Refining a minibinder against a Variovorax tetratricopeptide repeat protein

The target is a tetratricopeptide repeat protein from Variovorax, or possibly one domain of it.

Target sequence: MTVTPRSTTTAISLDTAAIISERSKRTWQRRLAEGEVIRLADDARGRSMVCLTDVAALICIPLQGDDVDLLLEADAGSAAAQRDLGQLFASHEKYEIAVHWLRQAAEQGDADAMQCLGAAHAAGEGVAQDNDLALMWVARSAAQGHVIARAQTRGLLSCGS

Starting binder sequence: MKKLSEEEIIKLVNKIQIMVARAIRRGRMSYERILELFEIYWGKLEKLVEQSGLNDERFLSYLEGNYEAIIELLEEYRRRQQ

The predicted pose of the binder on its target:
């Protein structure tokens, strides 16, 4: 057992490591094969895991305070954390990564993430600009009871003939 | 004087929404301070919309919906701070 700071037991999936470092999964698999990073035990879902300390220097945005906990919760599948992590990457203009996390949360039914995806498609941030996809995501968010998206949908309908 | 497209305005809306959402999540700023900053940035955005001659009714309704949505988010935050 190592007695290193909090990061000795901290694991993150290989897929997440690739995304937040802006490197391919194949790049990370090669690093594992060459011994540049330590392979940890698979998690309960069978995912390949790496030590966060091996990823930290390659993360493409600065993480502060509770951002590490947010990352770990998002990697573990929390829709709320994925939505918040997506917003964090968007605040650093890492829009493609932001959309990745927002999409994960939206696919779990997070209505805030759906609304954020609608905005991303409307603006062409991290995805190609597409007003039809923007409307689709806002409408799905509204259908989930999202107050903001319902107001947006109502406003669009009231502008019709 | 700089003219912006609807898409460029939407990018600014996204930045404002993210600023507010992050300030709420961190929980270190008061409701009143976050509201003050939001109103300042939103006021600047409204001036850019006017200067750019953007008057499509659907677009303006989209902006109003976003404004009201952010206000509702801030009201929920105020209730939680009490």
């Amino acid at each position: 057992m190592t007695v290193t700071p909090r990061s000795t037991t901290t694991a993150i999936s290989l897929d997440t490591a690739a995304i937040i470092s802006e490197r391919s999964k194949r790049t990370w698999q090669r690093r594992l094969a060459e011994g540049e990073v330590i392979r940890l035990a698979d998690d309960a879902r069978g995912r390949s895991m790496v030590c966060l300390t091996d990823v930290a220097a390659l993360i493409c945005i600065p993480l502060q305070g509770d951002d590490v906990d947010l990352l770990l919760e998002a990697d573990a599948g929390s829709a709320a954390a994925q939505r918040d992590l997506g917003q964090l990457f968007a605040s650093h203009e890492k829009y493609e990564i932001a959309v990745h996390w927002l999409r994960q949360a939206a696919e779990q039914g997070d209505a805030d993430a759906m609304q954020c995806l609608g905005a991303a498609h409307a603006a062409g941030e991290g995805v190609a600009q597409d007003n039809d996809l923007a409307l689709m995501w806002v409408a799905r968010s509204a259908a989930q009871g999202h107050v903001i998206a319902r107001a947006q949908t109502r406003g669009l309908l009231s502008c019709g003939s | 004087m700089k003219k912006l497209s609807e898409e460029e305005i939407i990018k600014l809306v996204n930045k404002i929404q993210i600023m507010v959402a992050r300030a709420i999540r961190r929980g270190r700023m008061s409701y009143e301070r976050i509201l003050e900053l939001f109103e300042i940035y939103w006021g600047k955005l409204e001036k850019l919309v006017e200067q750019s001659g953007l008057n499509d009714e659907r677009f303006l309704s989209y902006l109003e919906g976003n404004y009201e949505a952010i206000i509702e988010l801030l009201e929920e935050y105020r209730r939680r701070q009490q």

Every structure and outcome here is computed by a predictive model, and none has been confirmed by experiment.

The first variant puts arginine in place of the binder's Lys11 and isoleucine in place of Ala69, and by the model it is less likely to bind than the starting design. Neither sequence settles into a reliable position on the target, so contacts cannot explain the decline. The starting design remains the incumbent, the best design so far.

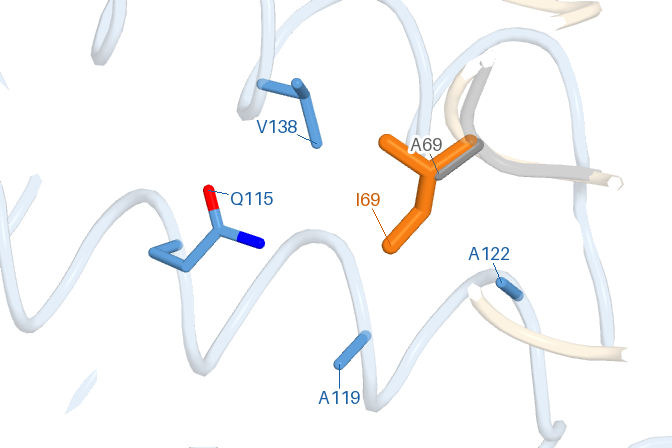
Isoleucine in place of Ala69 near target Gln115, Ala119, Ala122 and Val138, with the old binder laid onto the new pose; close-ups show old side chains in gray, new ones in orange and target residues in blue. Throughout, dashed lines are the polar contacts of just the one model drawn; the text follows the consensus of the predictions, so the two can differ.

Aspartate in place of the binder's Lys15 also lowers the predicted chance of binding. The substitution reverses a charge on the first helix, but the placement is uncertain both before and after, leaving no dependable contacts to compare. Lysine stays.

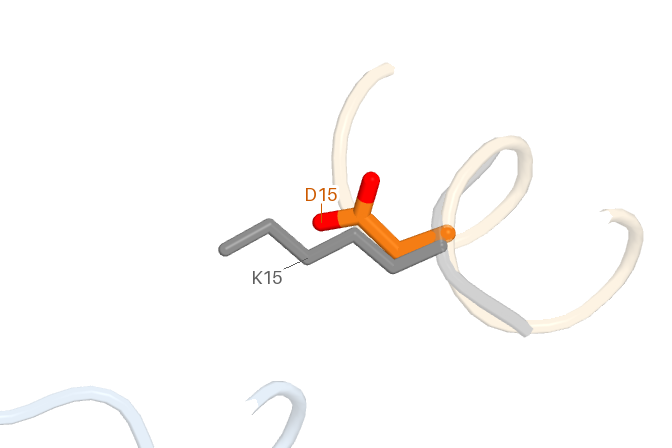
Aspartate in place of Lys15, with the old binder laid onto the new pose and no target residue close enough to draw.

With arginine in place of Glu7, the binder is far more likely to bind, by the model. Where the starting design has no settled placement, this variant docks with Arg7 against the target's Ala123 and Gln129. Arginine offers a long stem for packing and a tip rich in hydrogen bond donors. Removing a negative charge may also help, since the target's Glu125 lies in the same region. This variant becomes the incumbent.

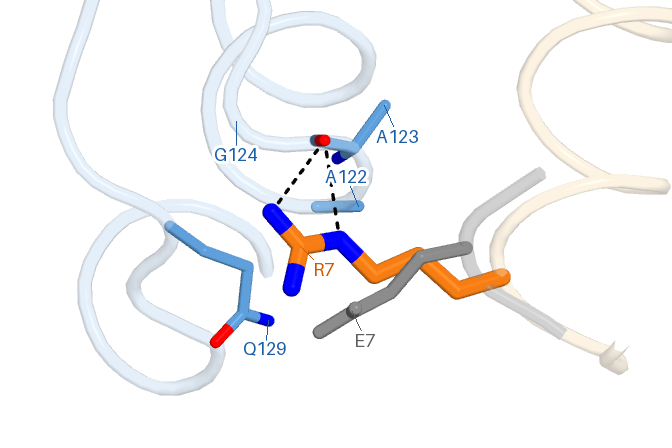
Arginine in place of Glu7, with target Ala122, Ala123, Gly124 and Gln129.

Arginine in place of Lys47, on the binder's second helix, leaves the predicted chance of binding about the same. Neither side chain touches the target consistently, and both are positive, so the interface has little reason to respond. The incumbent is unchanged.

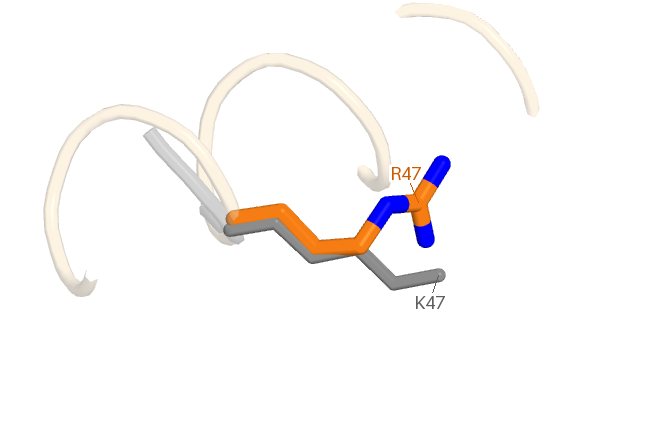
Arginine in place of Lys47, with no target residue close enough to draw.

Next come methionine in place of the binder's Asn14 and glutamate in place of Arg58, which together make binding far less likely in the model. In the incumbent, Asn14 hydrogen bonds to the backbone of target Ala119, and Arg58 rests against target Cys159. The variant loses its reliable placement altogether. Methionine cannot reproduce the amide's hydrogen bonding, and glutamate shortens a side chain while reversing its charge. Either could be responsible, and both are discarded.

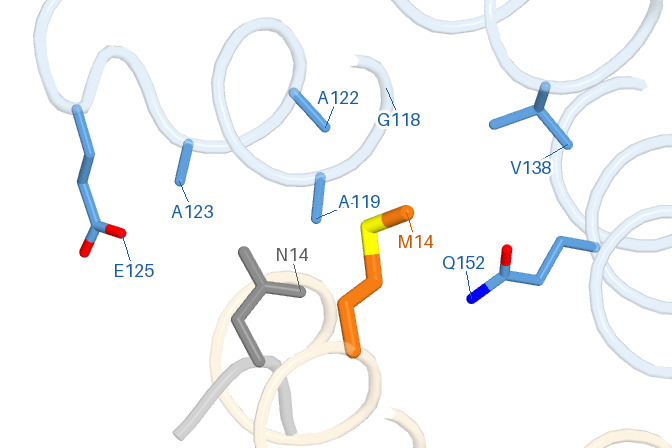
Methionine in place of Asn14, with target Gly118, Ala119, Ala122, Ala123, Glu125, Val138 and Gln152.

A variant with tyrosine in place of Ala21 and serine in place of Asn66 is predicted to be less likely to bind. Binder Ala21 only grazes target Gln87, whereas tyrosine lies against both Gln87 and Asp112. Serine keeps the hydrogen bond that Asn66 makes to target Gln152.

The binder shifts, however. Its Asn14 gains a hydrogen bond to target Glu125, and its Ile18 meets target Ala90 and Ser91. In exchange, binder Gln17 and Leu73 leave target Ile148, and binder Arg25 loses its hydrogen bond to target Gln87. The bulky ring may gain local contact at the expense of the wider fit, although its effect cannot be separated from the serine's. Neither is kept.

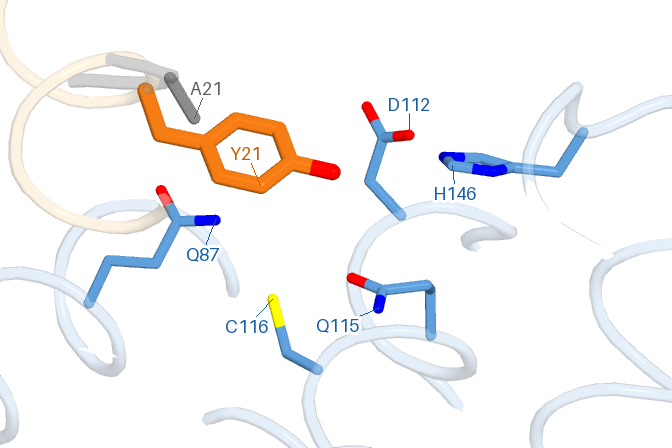
Tyrosine in place of Ala21, with target Gln87, Asp112, Gln115, Cys116 and His146.

The model also rates binding less likely with asparagine in place of Lys15 and lysine in place of Arg58. Binder Lys15 forms a salt bridge with target Glu93, which the shorter, neutral asparagine gives up for a faint touch on target Tyr95. Lysine at position 58 still reaches target Cys159, and binder Asn14 gains packing against target Ala119. The lost charge pair is a plausible cause, but replacing Arg58 may cost something too. The incumbent stands.

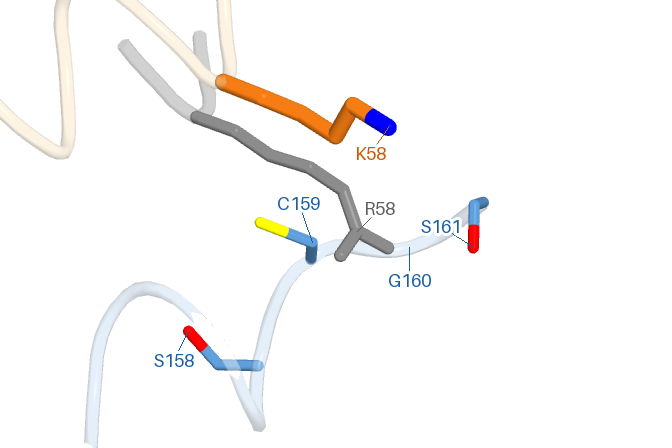
Lysine in place of Arg58, with target Ser158, Cys159, Gly160 and Ser161.

Methionine in place of Arg28, in a binder loop, makes no appreciable difference to the modelled likelihood of binding. The arginine forms a salt bridge with target Asp66, while methionine finds no lasting partner. That bridge seems dispensable, perhaps because water competes well for charges on a loop. With nothing gained, Arg28 stays.

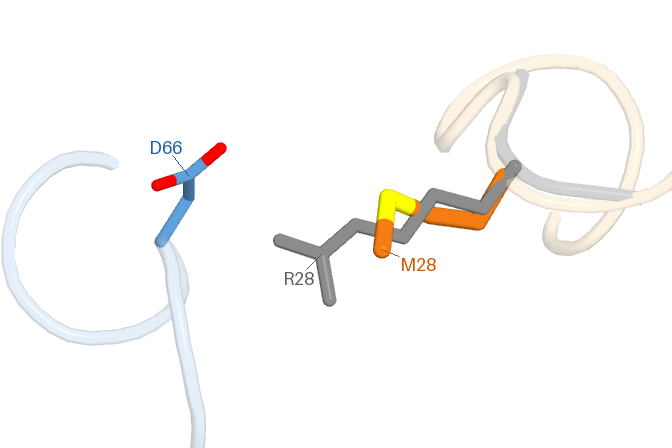
Methionine in place of Arg28, with target Asp66.

Tyrosine in place of Arg58, combined with phenylalanine in place of Ala69, gives a design the model considers less likely to bind. Binder position 58 moves from target Cys159 to Arg154, and position 69 leaves the hydrophobic target pair Val147 and Ile148 for Gln115. As the binder shifts, its Ile10 meets target Ala122 and Ala123, and its Asn14 packs against target Ala119. Meanwhile, binder Gln17 loses target Gln115 and Ile148, and binder Arg22 loses target Gln87. A ring may be too large for the space alanine fills, though either substitution could drive the movement. Both are dropped.

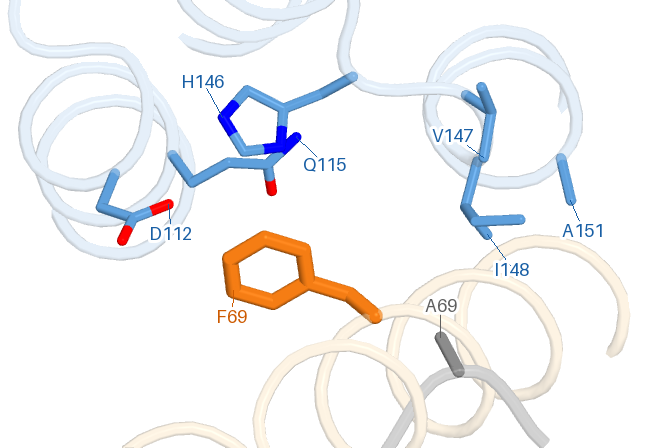
Phenylalanine in place of Ala69, with target Asp112, Gln115, His146, Val147, Ile148 and Ala151.

Alanine in place of Arg58, on its own, makes the binder far less likely to bind, by the model. Alanine still touches target Cys159, and the only contact lost elsewhere is between binder Arg22 and target Gln87. These small changes do not account for so large a fall. Still, this variant isolates position 58 and shows that the prediction depends on it, so Arg58 is retained.

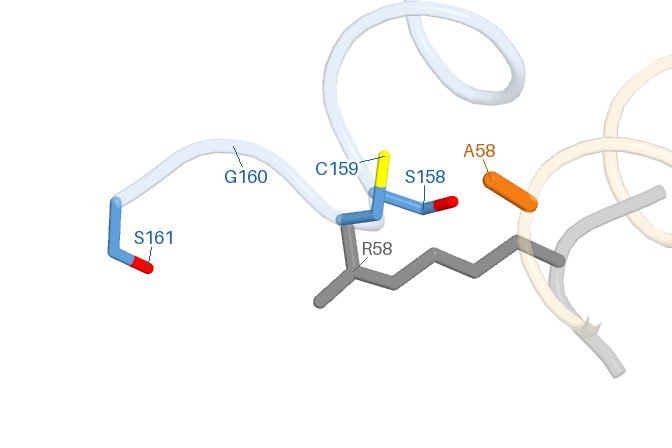
Alanine in place of Arg58, with target Ser158, Cys159, Gly160 and Ser161.

With threonine in place of Tyr62 and valine in place of Ala69, the predicted chance of binding drops steeply. In the incumbent, binder Tyr62 both hydrogen bonds to and lies against target Gln152, while binder Ala69 fits against target Val147 and Ile148. The variant has no dependable docking position. Threonine removes a broad ring and valine adds bulk at a close contact. Both also branch near the backbone, which tends to suit a helix poorly. The loss cannot be assigned to either, and neither is carried forward.

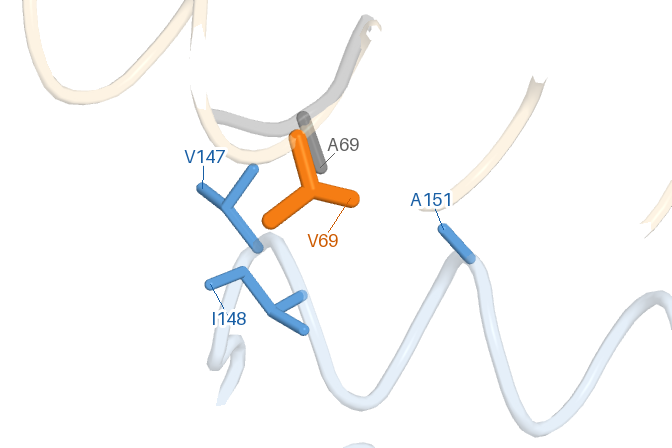
Valine in place of Ala69, with the variant laid onto the earlier design's pose beside target Val147, Ile148 and Ala151.

Valine in place of Arg22 and isoleucine in place of Leu73 yield a variant that is more likely to bind, by the model. Binder position 22 keeps target Gln87 but lets go of Leu88, and position 73 keeps target Ile148 but lets go of Val147. Nearby, binder Ile18 now packs against target Ala90 and Ser91. Binder Arg25 moves away from the like charge of target Arg83 and trades a salt bridge with target Asp84 for one with Asp67. A smaller, neutral residue at 22 may let the first helix settle with less repulsion, but the credit belongs to the pair. Both enter the new incumbent.

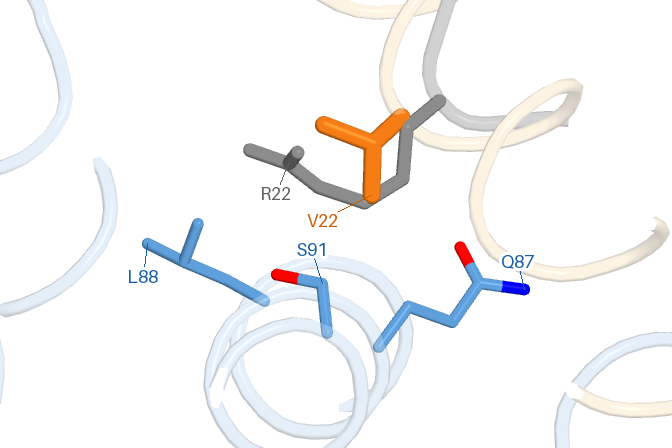
Valine in place of Arg22, with target Gln87, Leu88 and Ser91.

Binding becomes more likely again in the model with leucine in place of Val13 and asparagine in place of Gln17. Binder position 13 has no regular target contact either way. Gln17 hydrogen bonds to target Gln115 and packs against Ile148, whereas the shorter asparagine only brushes them. The gains appear elsewhere: binder Asn14 hydrogen bonds to target Glu125, and target Gln152 gains a hydrogen bond from binder Tyr62 and packing from binder Asn66. Shortening residue 17 may let these neighbors seat better, and leucine may steady the helix. Both substitutions are carried forward in the new incumbent.

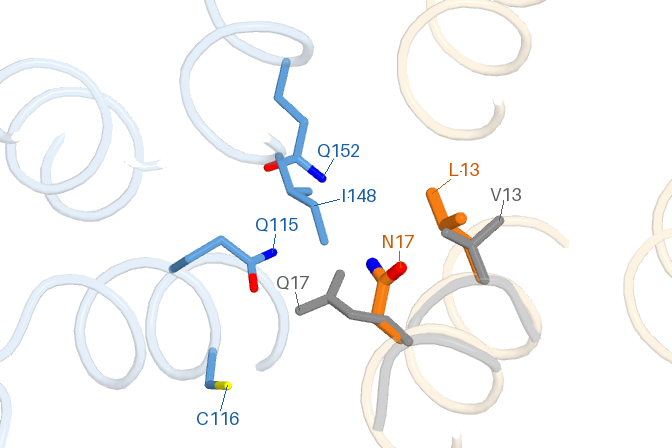
Asparagine in place of Gln17 and leucine in place of Val13, with target Gln115, Cys116, Ile148 and Gln152.

A variant carrying phenylalanine in place of Tyr62 and alanine in place of Gly65 is about as likely to bind as the incumbent, by the model. Phenylalanine loses the hydrogen bond to target Gln152, but still lies against it and also reaches target Leu156. Alanine turns glycine's marginal contact with target Ala151 into packing. The added nonpolar contact brings no net benefit, and the pair is not adopted.

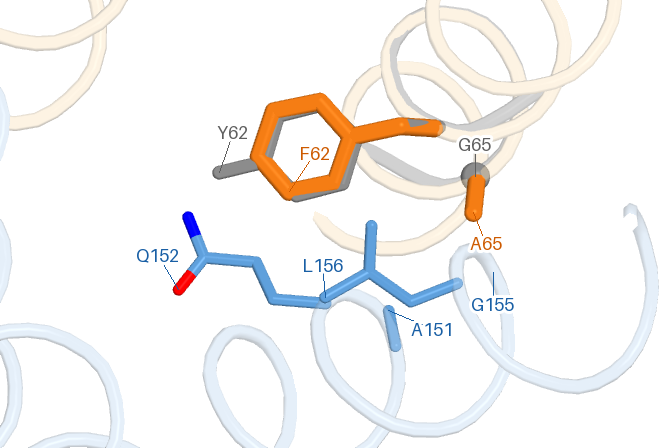
Phenylalanine in place of Tyr62 and alanine in place of Gly65, with target Ala151, Gln152, Gly155 and Leu156.

Phenylalanine in place of Tyr62 alone likewise leaves the modelled chance of binding essentially unchanged. The ring again lies against target Gln152 and Leu156 without the hydrogen bond. This suggests that the hydroxyl is dispensable, or that the extra packing makes up for it, and that alanine at binder position 65 adds little. The incumbent keeps Tyr62.

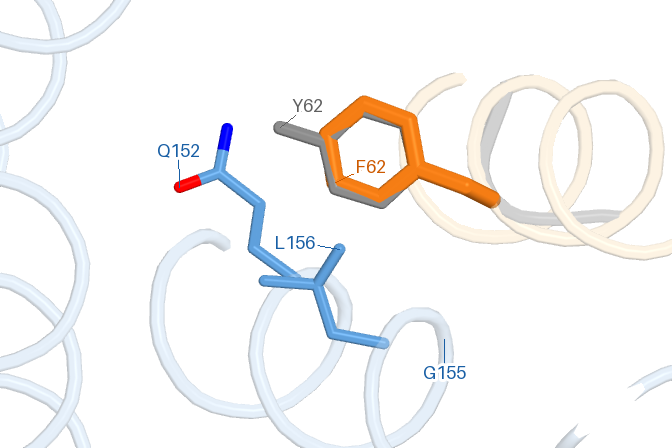
Phenylalanine in place of Tyr62, with target Gln152, Gly155 and Leu156.

The best design overall therefore differs from the start by Arg7, Leu13, Asn17, Val22 and Ile73. By the model, it is far more likely to bind, and its interface is predicted with confidence.

Final binder sequence: MKKLSEREIIKLLNKINIMVAVAIRRGRMSYERILELFEIYWGKLEKLVEQSGLNDERFLSYLEGNYEAIIEILEEYRRRQQ

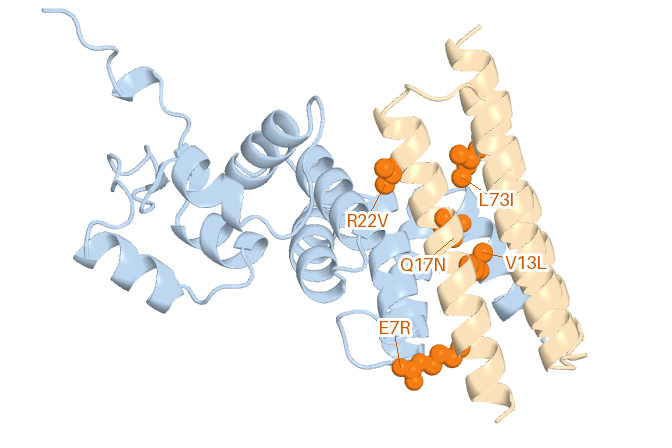
The whole final complex, with the target in pale blue, the binder in pale orange and side chains that differ from the start as orange spheres.

Against this target, the predictions favor a binder that presents positive and polar side chains along its first helix. Arg7 has the clearest support, packing against target Ala123 and Gln129 and hydrogen bonding to the Ala123 backbone. Binder Lys11 lies against target Glu125, the amide of binder Asn14 bonds to target Glu125 and the Ala119 backbone, and binder Lys15 pairs with target Glu93. Farther along, nonpolar Ile18 covers target Gln87, Ala90 and Ser91, with compact Val22 also on Gln87. Binder Arg25 pairs with target Asp66 and Asp67, and binder Arg26 with Asp67. The shorter residues at 17 and 22 are each favored only as part of a pair.

On the third helix, the predictions favor Arg58 beside target Cys159 and an aromatic ring at 62, either tyrosine or phenylalanine, against target Gln152, which also hydrogen bonds to binder Asn66. Small Ala69 and hydrophobic Ile73 cover target Val147 and Ile148, and binder Glu72 adds packing on Val147.

The predictions argue most directly against glutamate at binder position 7, aspartate at 15 and alanine at 58. Every variant that replaces Arg58 or enlarges Ala69 fares worse, as do those with methionine at 14, tyrosine at 21 or threonine at 62, although apart from alanine at 58 these all come with a second substitution. Methionine at 28 and arginine at 47 offer no predicted gain.